# Antibody edits against a bacterial MbtH-like domain-containing protein

Target sequence: MGQDEQEDMTVYKVVVNHEEQYSIWPSYRENPLGWQDAGKTGLKEECLSYIKEVWTDMRPLSLRKWMAEQAEQADKTAAPC

Starting antibody Fv, numbered sequentially along each chain: VH: QVQLQESGPGLVKPSETLSLTCTVSGFSVLYHFWHWVRQAPGKGLEWLGVINRLMLRHYNTPFTSRLTISVDTSKNQFSLKLSSVTAADTAVYYCAREFNSALDHWGQGTLVTVSS VL: EIVLTQSPDFQSVTPKEKVTITCRASQSVSSLLHWYQQKPDQSPKLLIKHASTLQSGIPSRFSGSGSGTDFTLTINSLEAEDAATYYCQQSWSYLFTFGQGTKLEIK

Co-folded model of the target and the binder:
Amino acid sequence: MGQDEQEDMTVYKVVVNHEEQYSIWPSYRENPLGWQDAGKTGLKEECLSYIKEVWTDMRPLSLRKWMAEQAEQADKTAAPC
Amino acid sequence: QVQLQESGPGLVKPSETLSLTCTVSGFSVLYHFWHWVRQAPGKGLEWLGVINRLMLRHYNTPFTSRLTISVDTSKNQFSLKLSSVTAADTAVYYCAREFNSALDHWGQGTLVTVSS
Amino acid sequence: EIVLTQSPDFQSVTPKEKVTITCRASQSVSSLLHWYQQKPDQSPKLLIKHASTLQSGIPSRFSGSGSGTDFTLTINSLEAEDAATYYCQQSWSYLFTFGQGTKLEIK
């Protein structure tokens, strides 16, 4: 695939939502509603590399919690009463 | 060279879903923010929403219940679905690329008419 | 929602004259205000980004200024081809908004 006509020199920041999902956002703009700074700033590839490093379970947090509750409920069926 | 092209049906019946696709050539959808903007006949520009390949998606407030924007990285495309359309949704629909926080490339636009 | 109000809504002007179009934001947008030109039956075209930076390929007779809430687009020596509708747009907010547009006609 072709390259853009110029390199992206925008300084981005990594942002995170309440579901522990990540994205990038221009560092000089207001954060979108529901997204907070995640502590990394840099060029696009630096921010994307950081996301790849820290976002290892891409399931939304609410789904992860629901699945953990289902696993705990299954274990209770074997518990002595 | 970045080029954007809207495609989809030009006529949609009221209460149905308007569906459009933007095909991007010359660059990857993975690397930018992608927007939909519309313009009713004789009216100004109305921003609809933005997506990137991660989980960032935002829609203009009046559309949050009816609008979905999605991306297909394997086809280098992004798409718009607007449900429950009325005559007020008749407009030229544009896709656009955001670079340096400005919309620097626009598709040619496609007229969608909502009529029975 | 950040409202952008342009002035004037319409202007008829003579070639070679200086034209000034204003855009006022309902709250500060820093320098994240951009100007577009749209000729009849065409897509918008980016003219000025970040209040004052001329987009590549745009004639130098176009210039922009301002920051915060008050912004100006200037055409220093109008050409006939500049007849179009001009829009301002802010990108400070994740919710982009456009001004209502200024239609410019040649006398």

All structures and binding effects described here come from computation, not measurement.

## Design 1

Does heavy-chain L56->S / light-chain Y94->K make the binder less effective than the reference, meaning the best design so far (here, the start)?

Result: Yes, far less effective in prediction. L56 lies against target S23 and W25, and Y94 against target W25, P32 and L33. The variant cannot be placed reliably; two polar replacements probably leave this hydrophobic patch poorly covered.

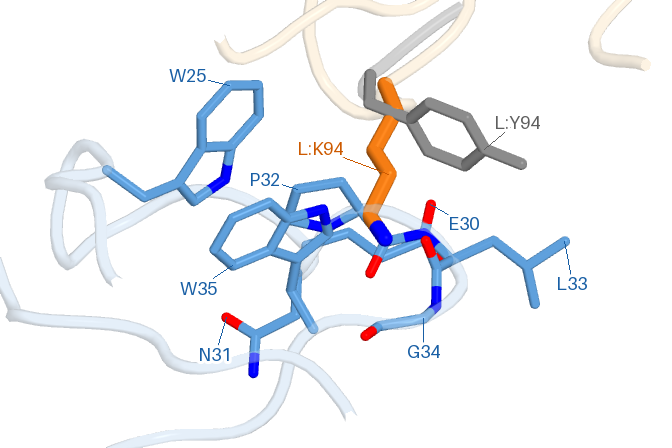
Light-chain Y94->K, overlaid on the earlier pose near target W25, P32 and L33, with the old side chain gray, the new orange and target residues blue. The close-ups each come from a single predicted structure, whose polar contacts are dashed; some don't hold up in repeat predictions, and the text doesn't count them.

## Design 2

If built, would heavy-chain L56->F / light-chain S91->E beat the reference?

Result: Probably not; they are predicted to be about even. F56 extends its packing to target P32 and W35, and E91 forms a salt bridge with target R29. Other light-chain contacts with target Y28 and R29 disappear, perhaps cancelling the gains. The reference stays.

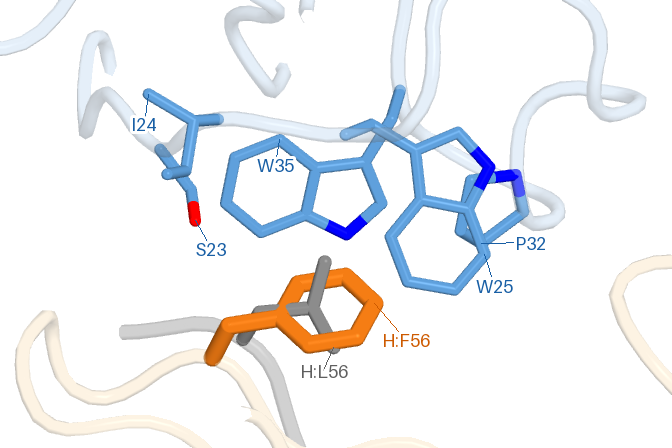
Heavy-chain L56->F beside target S23, W25, P32 and W35.

## Design 3

Briefly, what is the expected effect of heavy-chain S101->G?

Result: It is expected to diminish binding greatly. Serine both touches and hydrogen-bonds to target Y28, whereas glycine has no side chain and yields no dependable complex. Losing that contact, or loosening the loop, could be responsible.

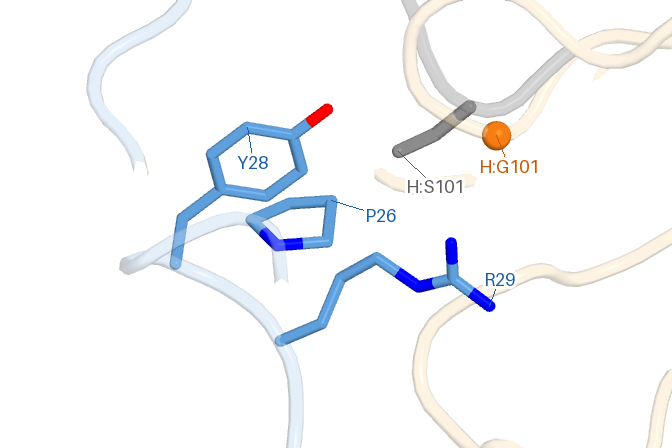
Heavy-chain S101->G near target P26, Y28 and R29.

## Design 4

Is heavy-chain F33->Y / light-chain H50->N beneficial, detrimental or neutral?

Result: Roughly neutral in prediction, so neither edit is kept. Y33 preserves ring packing on target W25 and P26 and adds hydrogen bonds to the target backbone at I24 and W25. However, target Y28 loses its contact with light-chain position 50 and its hydrogen bond to heavy-chain S101.

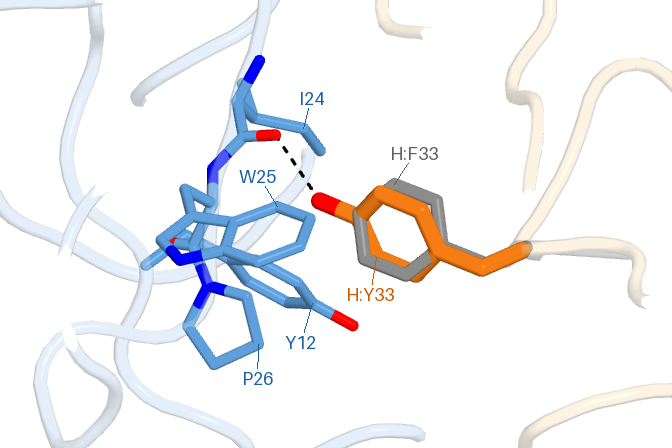
Heavy-chain F33->Y among target Y12, I24, W25 and P26.

## Design 5

True or false: heavy-chain H58->F / S101->R binds less tightly than the reference?

Result: True, predicted binding is weaker. H58 rests on target P32 and S101 engages target Y28 in the reference. The variant's placement is too uncertain to show which edit does the harm.

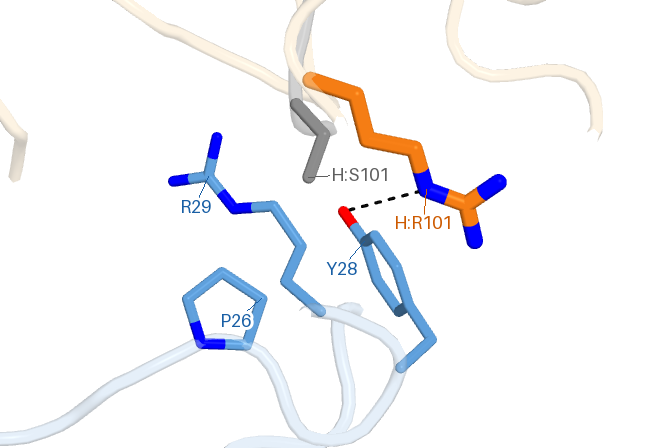
Heavy-chain S101->R near target P26, Y28 and R29.

## Design 6

Does light-chain S93->R cost us any binding?

Result: No, predicted binding roughly holds. A backbone hydrogen bond to target R29 gives way to a salt bridge with target E30, while light-chain W92 stops packing against both. The trade appears even, and the reference stays.

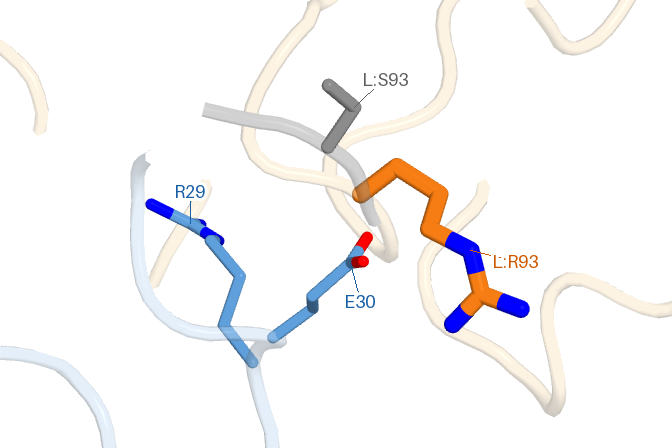
Light-chain S93->R beside target R29 and E30.

## Design 7

Does heavy-chain F33->N / light-chain Y94->E render the binder less effective?

Result: Yes, predicted binding is far weaker. Both original rings touch target W25 and its hydrophobic neighbors. No trustworthy arrangement emerges with the amide and carboxylate, which plausibly suit that surface poorly.

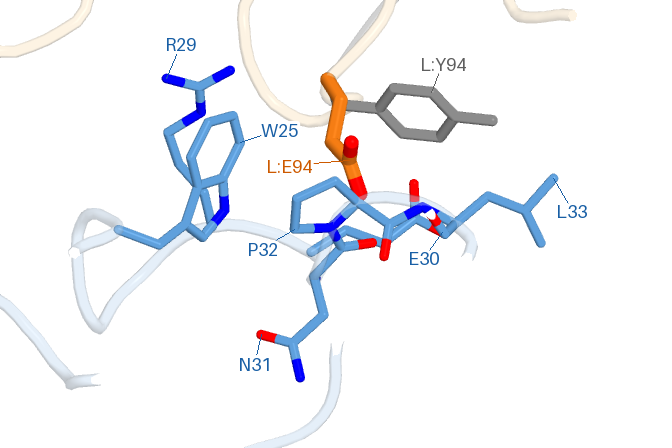
Light-chain Y94->E, overlaid on the earlier pose near target W25, E30 and P32.

## Design 8

Would light-chain S93->I, if made, outperform the reference?

Result: Probably not; it is predicted to fall far short. S93 hydrogen-bonds through its backbone to target R29, and the variant has no clear binding geometry. Since arginine is tolerated here, isoleucine's branching or hydrophobicity is a likelier problem than size.

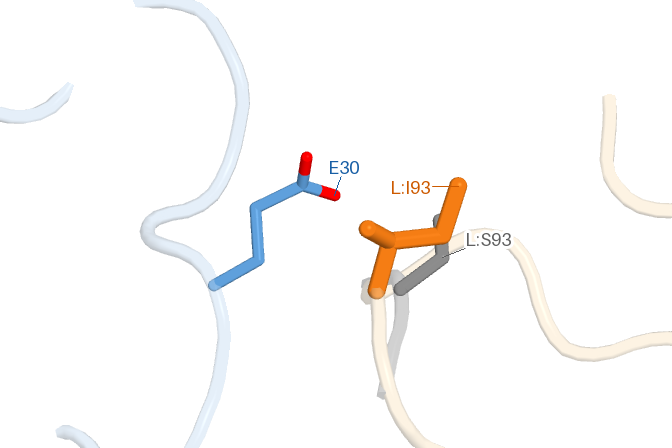
Light-chain S93->I, overlaid on the earlier pose near target E30.

## Design 9

What should we expect from heavy-chain M55->V / light-chain Y94->S?

Result: Binding is expected to improve greatly, and this becomes the reference. Compact, hydrophobic V55 keeps methionine's contacts with target Q21 and W55 and adds target W35. S94 gives up tyrosine's broad packing and only grazes the target, while heavy-chain Y31 gains target E45 and L48. The smaller residues may let the antibody settle differently, though neither can be credited alone.

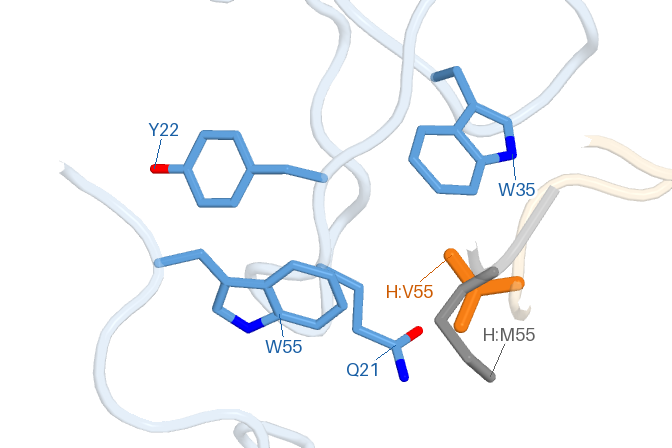
Heavy-chain M55->V among target Q21, W35 and W55.

## Design 10

Which label fits heavy-chain L56->I: beneficial, detrimental or neutral?

Result: Strongly detrimental in prediction. Isoleucine retains target S23, W25 and W35 but loses P32, and heavy-chain Y31 and H32 lose contacts around target K44, E45 and L48. Branching nearer the backbone may shift how the antibody sits.

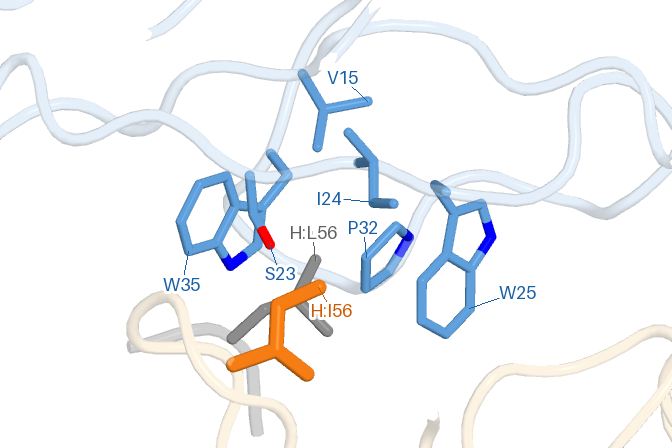
Heavy-chain L56->I beside target S23, W25, P32 and W35.

## Design 11

True or false: light-chain L32->Y loosens binding relative to the reference?

Result: False; it is predicted to bind more tightly and becomes the reference. Both residues lie against target Y28, so the contacts alone do not explain the gain. An aromatic ring may simply fit that tyrosine better.

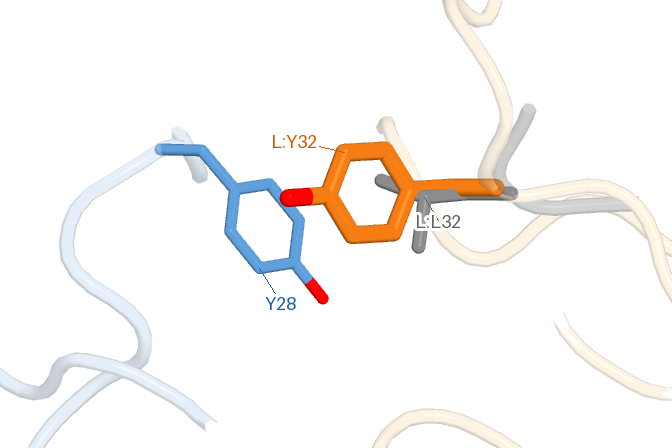
Light-chain L32->Y beside target Y28.

## Design 12

Is there a binding cost to heavy-chain H105->Y / light-chain F96->Y?

Result: Yes, predicted binding drops. Position 105 has no lasting target contact either way. Y96 keeps its packing on target R29 and adds a hydrogen bond, but bonds from heavy-chain S101 to target Y28 and light-chain K49 to target Q6 disappear, possibly outweighing it.

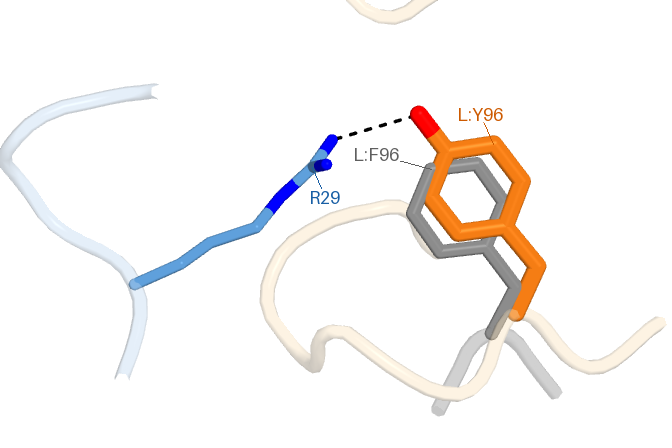
Light-chain F96->Y beside target R29.

## Design 13

Does heavy-chain L56->V / light-chain S94->T leave the binder less effective?

Result: Yes, less effective as modelled. T94 gains hydrogen bonds to target W25 and E30, but the shorter V56 loses target S23. Heavy-chain Y31 and H32 shed the same contacts as with isoleucine, again suggesting that position 56 dislikes branching near the backbone.

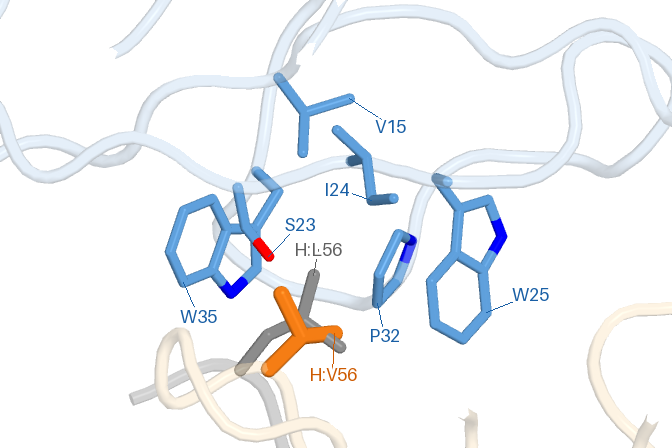
Heavy-chain L56->V near target S23, W25, P32 and W35.

## Design 14

Assuming heavy-chain R53->K / light-chain F96->L were built, would it beat the reference?

Result: Probably not; its predicted binding falls short. R53 packs against target L48 and F96 against target R29, while their replacements merely brush those partners. Preserving charge and hydrophobicity seems insufficient without the reach.

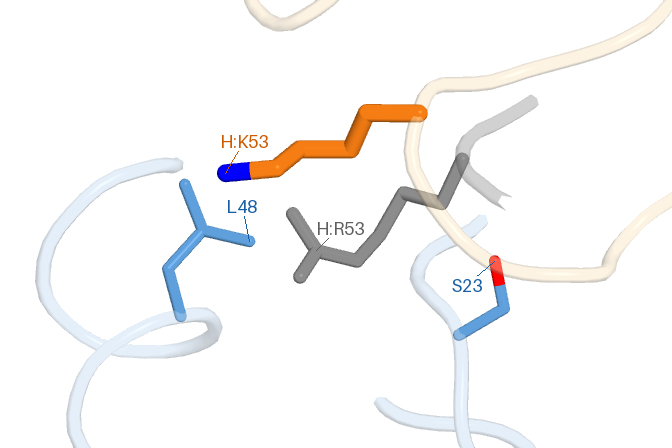
Heavy-chain R53->K near target S23 and L48.

## Design 15

In short, how should heavy-chain L56->P / S101->D affect binding?

Result: It is expected to diminish binding. P56 keeps leucine's partners, and D101 hydrogen-bonds to target T10 as well as Y28. Yet heavy-chain R53, V55 and H58 lose target L48, Q21 and P32, respectively, perhaps because proline reshapes their loop.

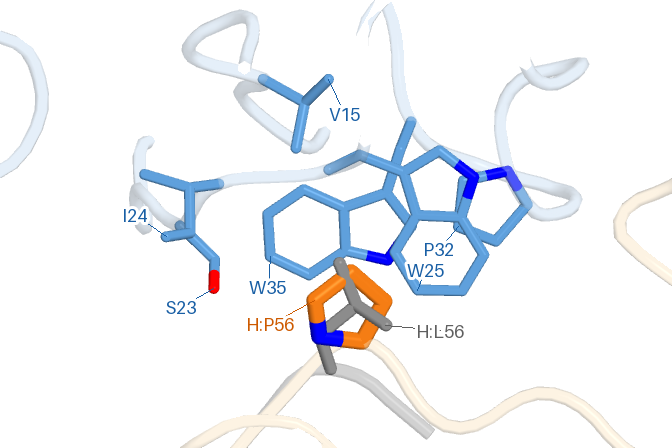
Heavy-chain L56->P beside target S23, W25, P32 and W35.

## Design 16

Beneficial, detrimental or neutral: which describes heavy-chain N52->Y / S101->F?

Result: Beneficial in prediction, and this becomes the reference. Y52 trades hydrogen bonds with target S23 and I24 for packing against I24. F101 trades a hydrogen bond with target Y28 for packing against target T10 and Y28. Burying more surface may repay the lost bonds, although the edits' shares cannot be separated.

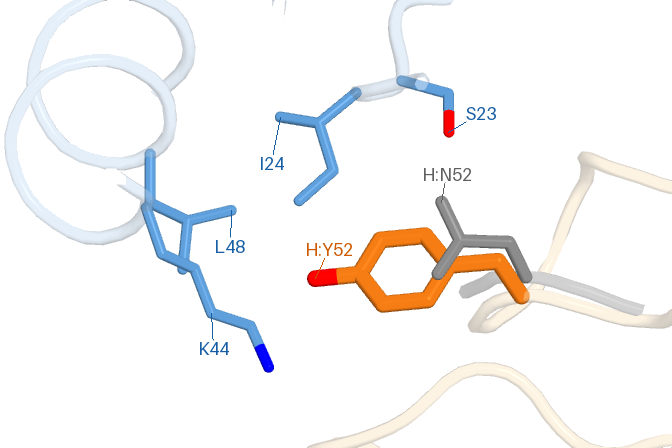
Heavy-chain N52->Y near target S23, I24, K44 and L48.

## Design 17

True or false: heavy-chain F27->H / light-chain S91->R binds less tightly than the reference?

Result: True, far less tightly in prediction. F27 touches target D4, and S91's backbone hydrogen-bonds to target R29. The variant finds no convincing orientation; repulsion between the new arginine and target R29 is one possible cause.

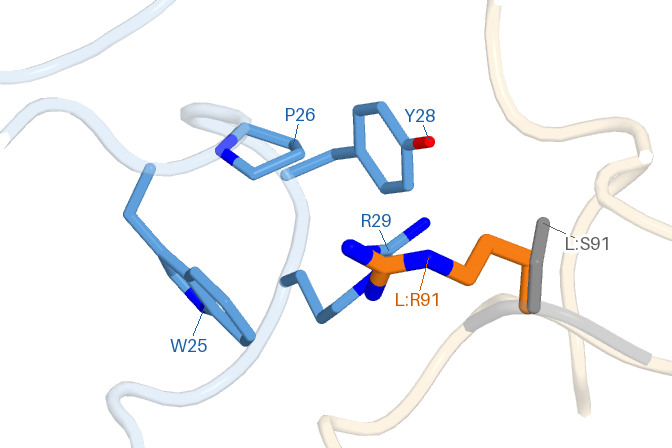
Light-chain S91->R, overlaid on the earlier pose near target Y28 and R29.

## Design 18

Do we give up any binding with heavy-chain Y52->F / E98->R?

Result: Yes, the predicted loss is large. Y52 rests on target I24, and E98 forms a salt bridge with target R29. The new contacts cannot be assigned reliably, but reversing that charge seems more damaging than removing a hydroxyl.

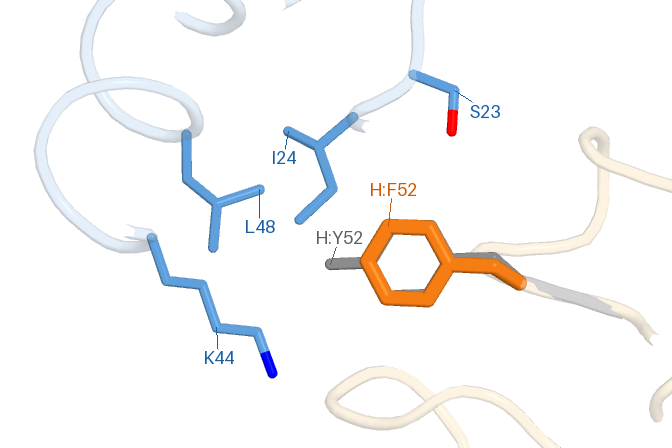
Heavy-chain Y52->F, overlaid on the earlier pose near target S23 and I24.

## What this target wants

Design 16 is the best overall, with predicted binding far better than the start's. It carries heavy-chain N52->Y / M55->V / S101->F and light-chain L32->Y / Y94->S.

Its sequence: VH: QVQLQESGPGLVKPSETLSLTCTVSGFSVLYHFWHWVRQAPGKGLEWLGVIYRLVLRHYNTPFTSRLTISVDTSKNQFSLKLSSVTAADTAVYYCAREFNFALDHWGQGTLVTVSS VL: EIVLTQSPDFQSVTPKEKVTITCRASQSVSSYLHWYQQKPDQSPKLLIKHASTLQSGIPSRFSGSGSGTDFTLTINSLEAEDAATYYCQQSWSSLFTFGQGTKLEIK

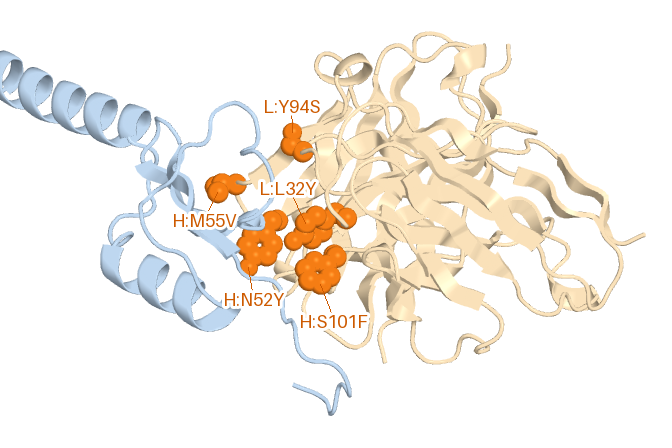
The whole final complex, with the target pale blue, the binder pale orange and side chains differing from the start as orange spheres.

The predictions favor hydrophobic cover over target I24, W25, W35 and W55: aromatic rings at heavy-chain 33 and 52, valine at 55 and leucine at 56. Around target Y28, they favor light-chain Y32 and heavy-chain F101. Target R29 is served by acidic heavy-chain E98, light-chain F96 and the backbone of light-chain S91, and target L48 by the long heavy-chain R53. Light-chain 94 can be a small serine. Many of these preferences rest on paired edits.

The predictions disfavor isoleucine at heavy-chain 56 or light-chain 93, and glycine at heavy-chain 101. With less certainty, they argue against valine or proline at heavy-chain 56, added positive charge facing target R29, and stripping two hydrophobic partners from target W25 at once. An extra hydrogen bond or salt bridge is no guarantee of a predicted gain when contacts elsewhere are lost.